Exploring a minibinder against a putative tellurite resistance protein B-like protein

Our target was a putative tellurite resistance protein B-like protein from Niveibacterium: MTPIRTYAENSPQAVGRIVAMMMVADGQLAEAELAYLSDPEQLASIGIDAQGLRTVLADHLVDIALASPSPHEAKVNAPPILDQVLAPVTDPDLRLKACVLAVHASGADEKIDSAEHAVMHYMLQKWGLTLEDVHDYLAAHIS

We started from this 88-residue minibinder: DDDDDDDDDDERLWARLIRILILIAEDDPEALDELIDLGEEAERRGNPSFFELVLIAFEAALRRHGIDATEEEAEERFRRRMRRRRRR

Here is the predicted structure of the unmutated complex.
Amino acid sequence: MTPIRTYAENSPQAVGRIVAMMMVADGQLAEAELAYLSDPEQLASIGIDAQGLRTVLADHLVDIALASPSPHEAKVNAPPILDQVLAPVTDPDLRLKACVLAVHASGADEKIDSAEHAVMHYMLQKWGLTLEDVHDYLAAHIS
Amino acid sequence: DDDDDDDDDDERLWARLIRILILIAEDDPEALDELIDLGEEAERRGNPSFFELVLIAFEAALRRHGIDATEEEAEERFRRRMRRRRRR
């Protein structure tokens, strides 16, 4: 049992937590993901400002810490944690947007299968989405 | 003890941060000293990304004590405490 805090359904905080989770998925905060924290356009697309995302990230780290039996076992991407992070995002359009943001976060280095790819796969499967669905969403909204 | 940069220590830094976050959540009075020690280690290693995580944890500690500080105010407070730090 690994309870983490509850955010309102489809709230900016719920979506921001997905971004925060991707940012620390491997147990570190890479420089590319730090740039994401300070990019106002990326943050505006989530509906959150820089201090809001930092708060969500800090709160999520605390929640992971309290949910873990020991510091060495604290994992951002454990399935019970992922289920709780994904649960409040139910709107189909926000789900696709969250997937796009997750791809952007995971694709910063474009080189290696990683914890981010595992989280992306889990998220797609949990929501019944495919990479084609995400691609179609991007194609429909890029023009 | 371990003053040199070392690739194996990233997992140890993460575990130390998680432990300190538990102390913060429990309002343990040693949380702040431990966090200052970790921030000094991050600077000694030249790891600004990890130092940013330390500042984010410090901001959470401030909020739990009712102190609503901006990023800049929190960093200034943290660095002031690092300068005043006496190890015991």

Every structure and effect described here was predicted by a model, and none was checked by experiment.

The first mutant made two substitutions in the binder, L53->M and E59->A, and predicted binding was far weaker. L53 had rested against the target's L29, and E59 had formed a salt bridge with its R54. The new complex could not be modelled reliably, so we could not say which substitution did the damage.

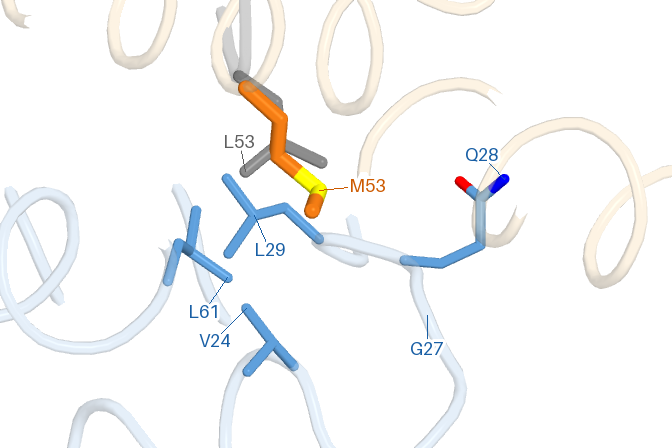
L53->M near target V24, L29 and L61, with the old side chain gray, the new one orange and target residues blue. The close-ups each come from a single predicted structure, whose polar contacts are dashed; the text goes by what most predictions agree on, which may be fewer bonds.

Back on the starting design, L55->A made predicted affinity fall. The leucine had only grazed target R54, and alanine made no lasting contact. So small a difference at the interface did not really explain the loss.

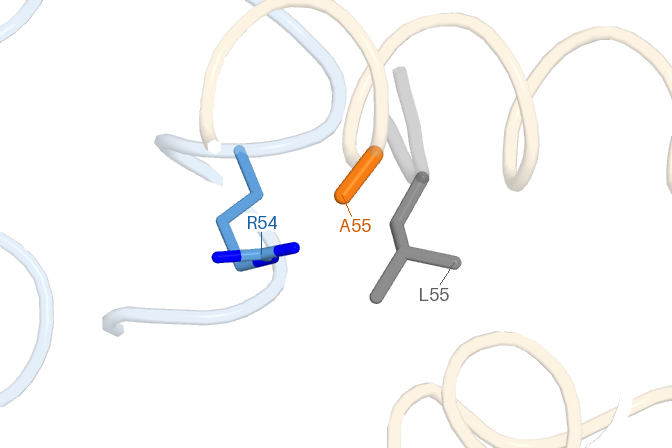
L55->A beside target R54.

The mutant pairing E52->K with E59->H was expected to be a much weaker binder. Both glutamates had formed salt bridges with target R54, and E52 had also touched target L34. No reliable binding arrangement emerged, plausibly because the pair removed negative charge and put a lysine beside an arginine.

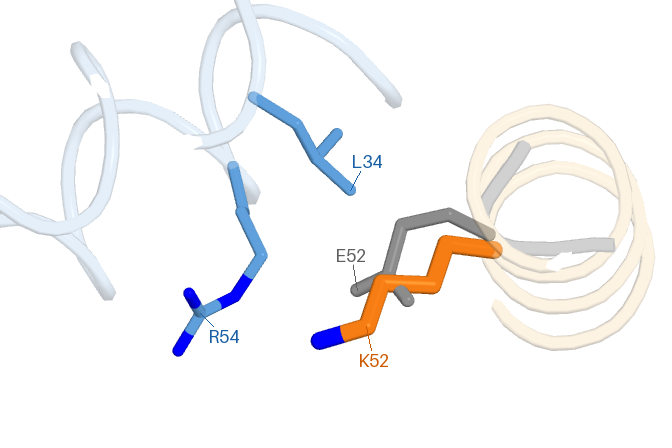
E52->K with target L34 and R54.

With W14->K, in the binder's first helix, predicted affinity fell sharply. Tryptophan had covered target G27, L61 and V76; lysine kept only G27, and binder A15 came away from target P71 and H72. A flexible, charged chain was presumably a poor replacement for a broad ring on this nonpolar patch.

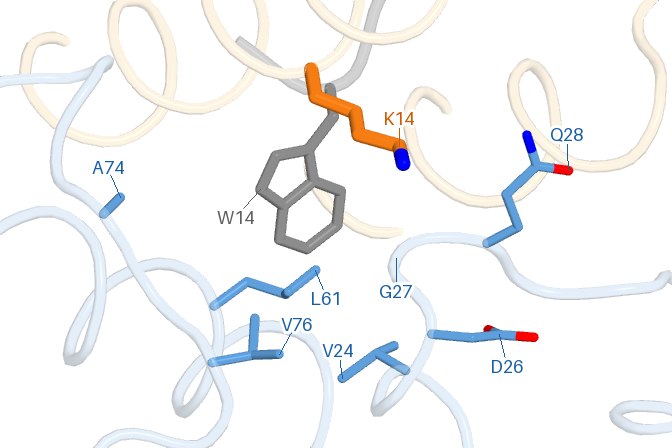
W14->K among target G27, L61, A74 and V76.

Next came A15->L with E59->D, and predicted binding was much weaker. Leucine kept target H72 but lost P71, aspartate made no salt bridge to target R54, and binder R63 left target T55. Aspartate, one carbon shorter than glutamate, may have lacked the reach, though the leucine could also have contributed.

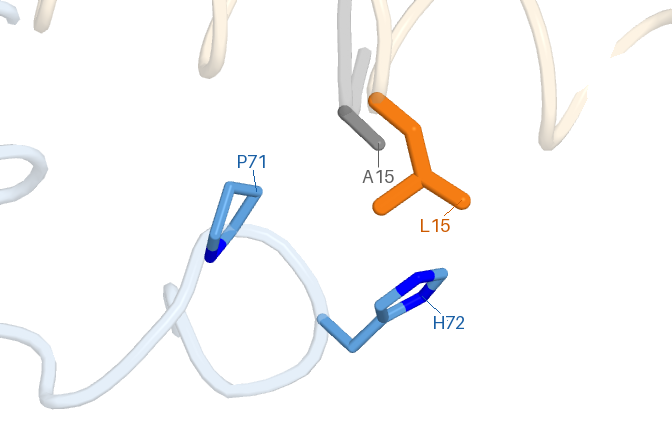
A15->L next to target P71 and H72.

The W14->Y mutant was expected to be a weaker binder. Tyrosine held on to target G27 but lost L61 and V76, even as binder S49 gained contact with target A30 and a hydrogen bond to the backbone of target E31. The penalty was milder than with lysine, suggesting that a smaller aromatic ring did part of tryptophan's job.

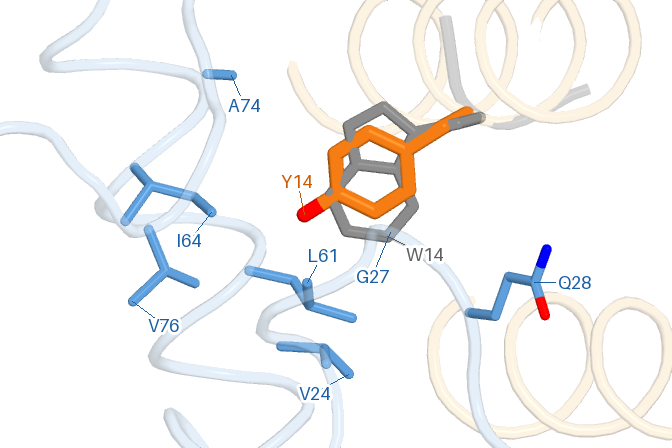
W14->Y amid target G27, L61 and V76.

After L53->E, predicted affinity was about the same. The leucine's contact with target L29 disappeared, glutamate found no consistent partner, and the binder sat differently on the target. That shift meant we could not conclude that the original site welcomed a charge. The starting design remained the running best.

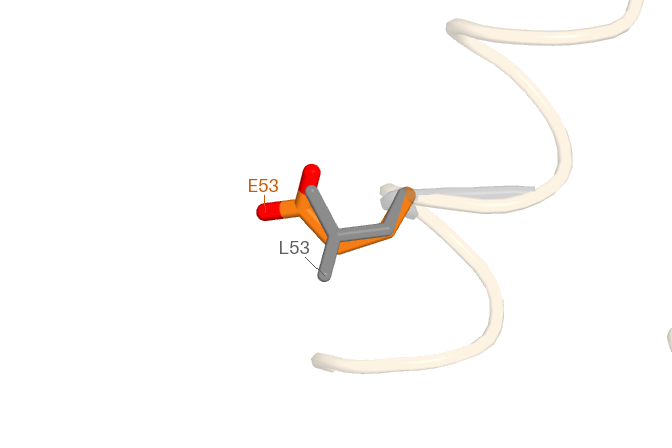
L53->E, with the old binder laid over the new pose and no target residue close enough to draw.

When L21->A was combined with E71->W, predicted affinity rose, and this mutant became the running best. Position 21 switched from target L61 to V62, while tryptophan lay against target R54 without the salt bridge E71 had made. Binder I18 gained target I64, and binder L53 gained target V24. Meanwhile, the binder's I22 left target A65, its I56 left target A58, and its E52 stopped pairing with R54.

A smaller residue at 21 may have let the helix settle differently, and aromatic rings often stack well on arginine. Neither substitution was tried alone, so the credit belonged to the pair.

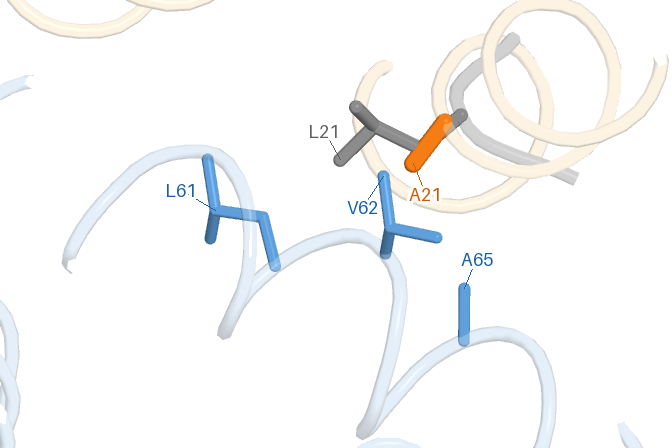
L21->A facing target L61, V62 and A65.

On that new background, E52->D left predicted binding essentially unchanged and was not kept. The glutamate, now without its salt bridge, had been touching target L29; aspartate touched target L34 instead. It looked like an even trade between leucines.

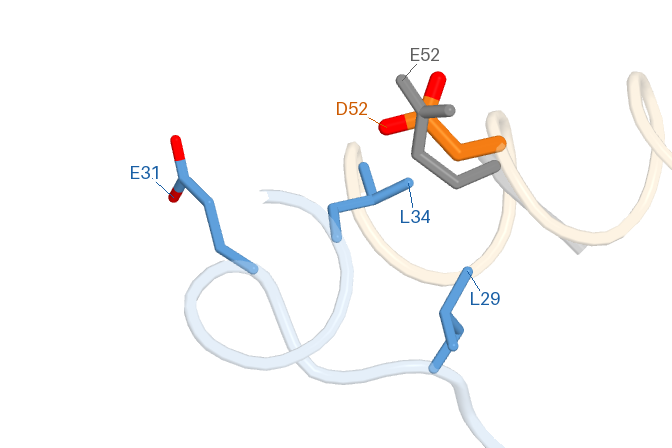
E52->D near target L29, E31 and L34.

Predicted affinity fell steeply with E59->S. The salt bridge to target R54 vanished, and serine merely brushed target A58. Contacts with target V62 and V24 were lost too, despite new packing by binder I22 and I56. As a lone substitution, this was good evidence that the long acidic side chain at 59 mattered.

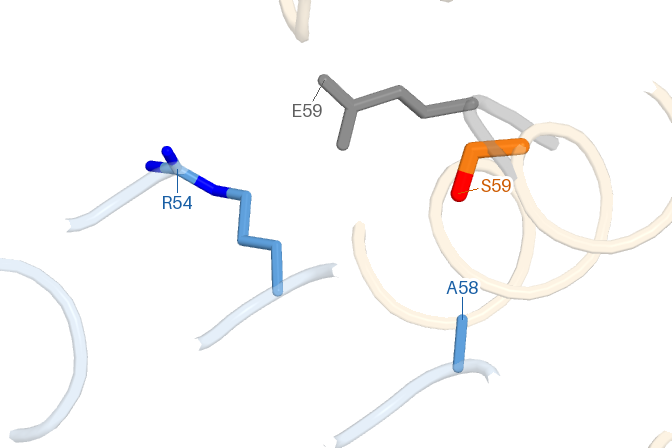
E59->S alongside target R54 and A58.

With E52->T, predicted binding was stronger, and the substitution joined L21->A and E71->W in the running best. Threonine touched both target L29 and L34, where glutamate had reached just L29 and aspartate just L34. Its uncharged, branched side chain carries a methyl group, which probably suited these leucines better than a carboxylate did.

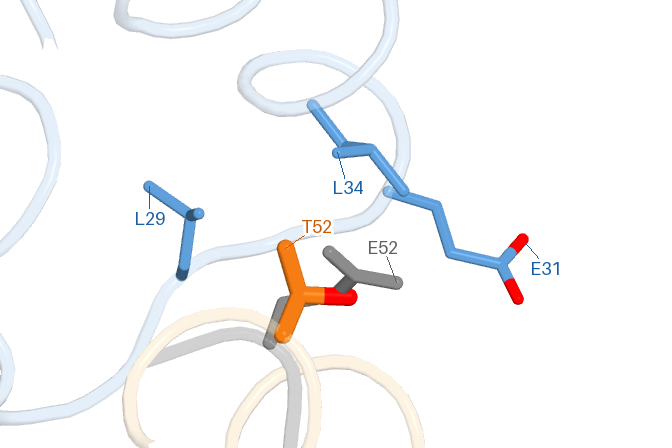
E52->T near target L29, E31 and L34.

Combining I22->A with E59->Y gave what was expected to be a weaker binder. Position 22 only skimmed target A65 before and after. Tyrosine lay against target R54 and T55 and hydrogen-bonded to target Q51 and T55, but the salt bridge was gone. So were the contacts with target V62 and binder W14's hydrogen bond to the backbone of target A74. The new bonds may have been a poor exchange for the charge pair, although I22->A could have shared the blame.

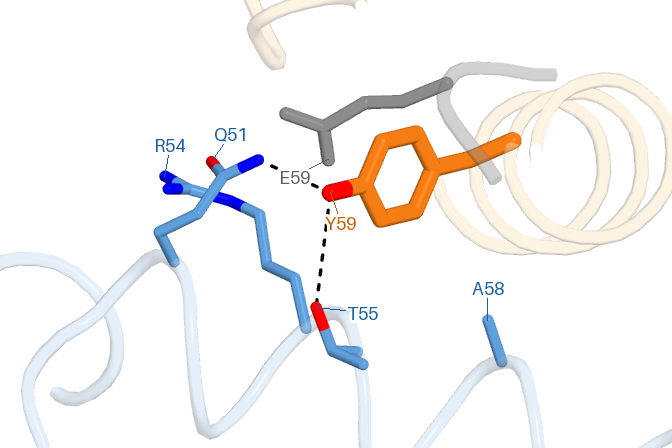
E59->Y with target Q51, R54, T55 and A58.

Predicted affinity held roughly steady with D6->R, which was not retained. Neither residue at this loop position engaged the target consistently, which probably explained why reversing the charge mattered so little. Elsewhere, binder L53 picked up target L57.

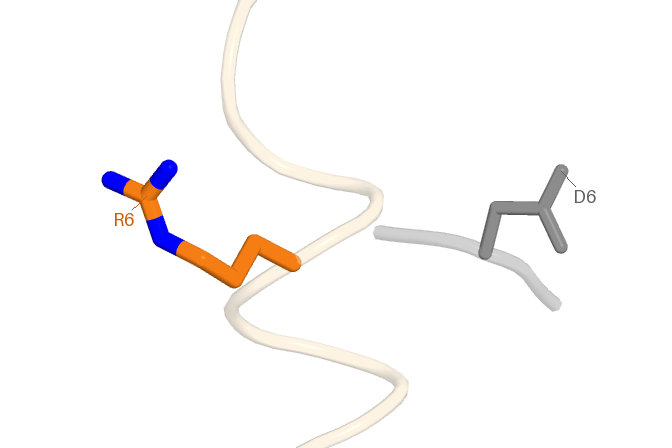
D6->R, with the old binder superimposed on the new pose and no target residue near enough to show.

For R19->Y together with L53->F, predicted binding was weaker. Tyrosine kept arginine's contact with target P71. Leucine had touched target V24 and L61, whereas phenylalanine spread across target M23, V24, G27, Q28, L29 and L57. But binder W14 and I18 both lost target I64, and W14 lost its hydrogen bond to target A74. Perhaps the added bulk displaced the first helix; we could not separate the two substitutions.

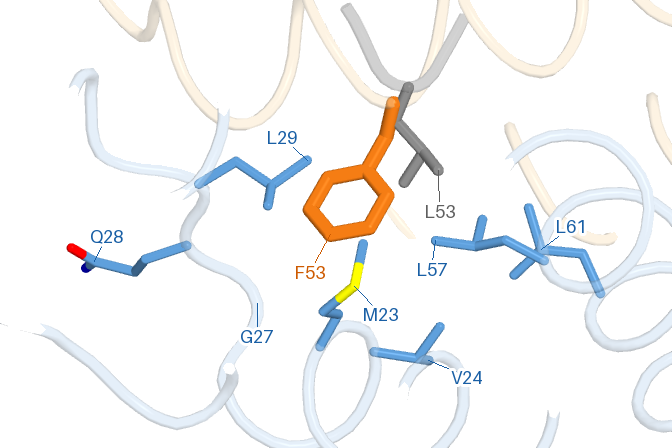
L53->F surrounded by target M23, V24, L29, L57 and L61.

The A60->F mutant was expected to bind about as well as the running best, which stayed in place. Alanine had scarcely reached target A58, while phenylalanine pressed against the target's A58 and D59. Losses elsewhere may have cancelled that gain: binder I24 left target V62, binder T52 left target L34, and binder S49 lost its hydrogen bond to target L29.

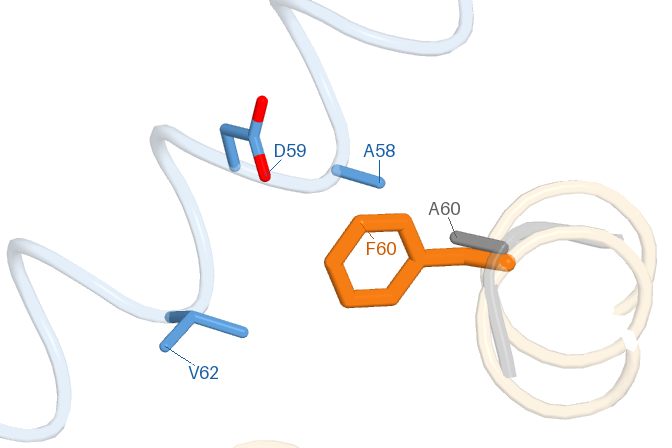
A60->F opposite target A58, D59 and V62.

Then I56->M was paired with the reversion W71->E, and predicted affinity fell a long way. Methionine added target A58 to isoleucine's contacts with R54 and L57, and glutamate restored its salt bridge to R54. However, binder L53 moved from target V24 and L61 to L29, and binder I24 lost target V62. Losing either isoleucine's branched shape or tryptophan's ring might have been responsible.

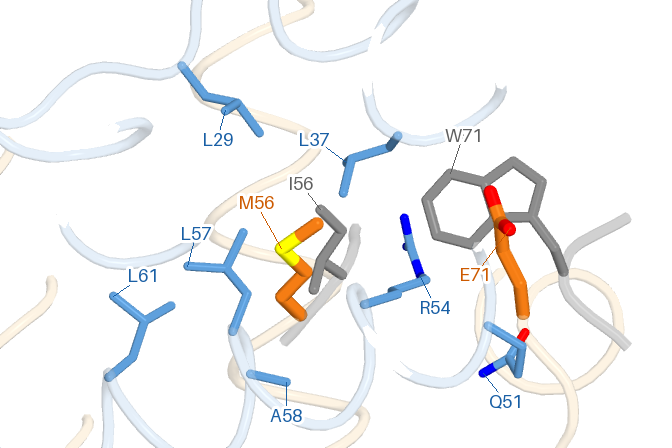
I56->M and W71->E around target R54, L57 and A58.

I18->F made little difference to predicted binding and was not carried forward. Phenylalanine retained target I64, A65, P71 and A74 and added L61. Binder W14, though, gave up target L61, I64 and the hydrogen bond to A74, as if the two rings were competing for one surface.

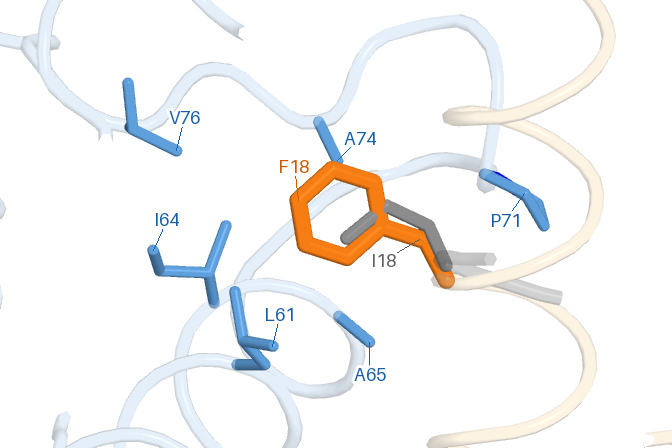
I18->F among target L61, I64, A65, P71 and A74.

With D10->Q and I56->T, predicted binding was far weaker. Aspartate had hardly met target Q28; glutamine packed against it and hydrogen-bonded to the backbone of target G27. Threonine kept target L57 but exchanged R54 for A58. A smaller, more polar residue at 56 was a plausible cause, though it was not isolated.

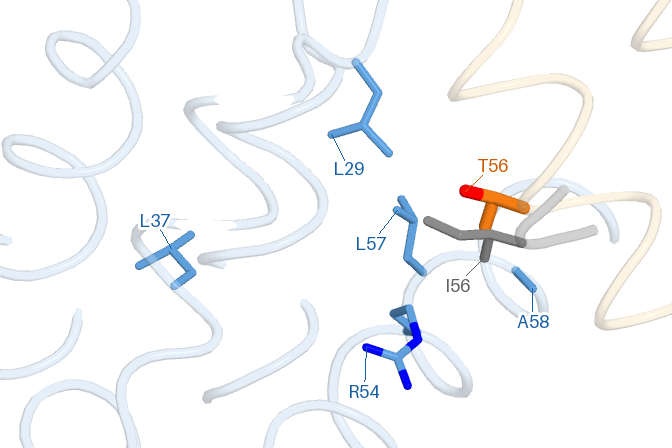
I56->T beside target R54, L57 and A58.

The mutant carrying I18->V and I56->T was expected to be a far weaker binder. I18 had covered target I64, A65, P71 and A74, and I56 had leaned on target R54 and L57. With both shortened, the binder could not be placed with confidence. The repeated loss cast suspicion on T56, but each time it had come with another substitution.

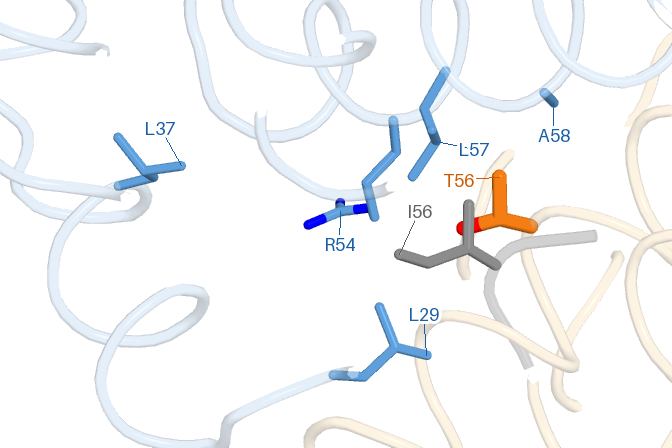
I56->T with target L29, L37, R54 and L57.

The best design overall therefore carried L21->A, E52->T and E71->W. Its interface was modelled confidently, and its predicted binding was stronger than that of the starting design.

Its sequence was: DDDDDDDDDDERLWARLIRIAILIAEDDPEALDELIDLGEEAERRGNPSFFTLVLIAFEAALRRHGIDATWEEAEERFRRRMRRRRRR

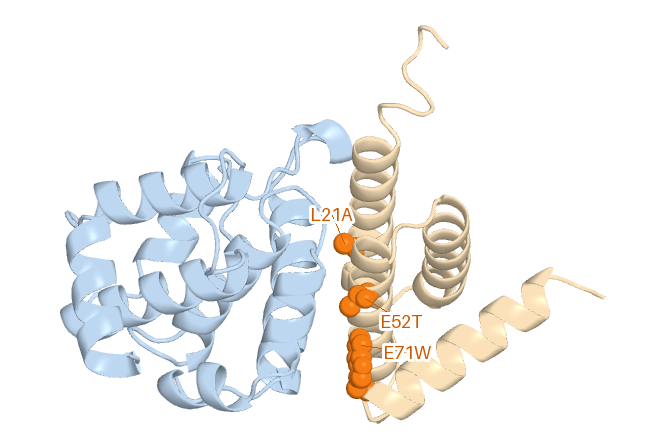
The final complex, with the target pale blue, the binder pale orange and side chains that differ from the start as orange spheres.

So what did this target want? On the binder's first helix, the predictions favored tryptophan at 14, covering target G27, L61, I64 and V76 and hydrogen-bonding to the backbone of A74. Beside it, a sizeable hydrophobic residue at 18 met target I64, A65 and P71. On the third helix, they favored threonine at 52 against target L29 and L34, and glutamate at 59 to pair with target R54. Binder L53 and I56 supplied nonpolar packing, though the evidence for their exact identities was less direct. A small residue at 21 by target V62 and tryptophan at 71 against R54 were favored as a pair.

The changes to avoid were lysine or tyrosine at 14, alanine at 55, and replacing the glutamate at 59; every mutant that altered I56 also fared poorly. Extra contacts alone did not raise predicted affinity, particularly when they came at the expense of W14's hold on the target.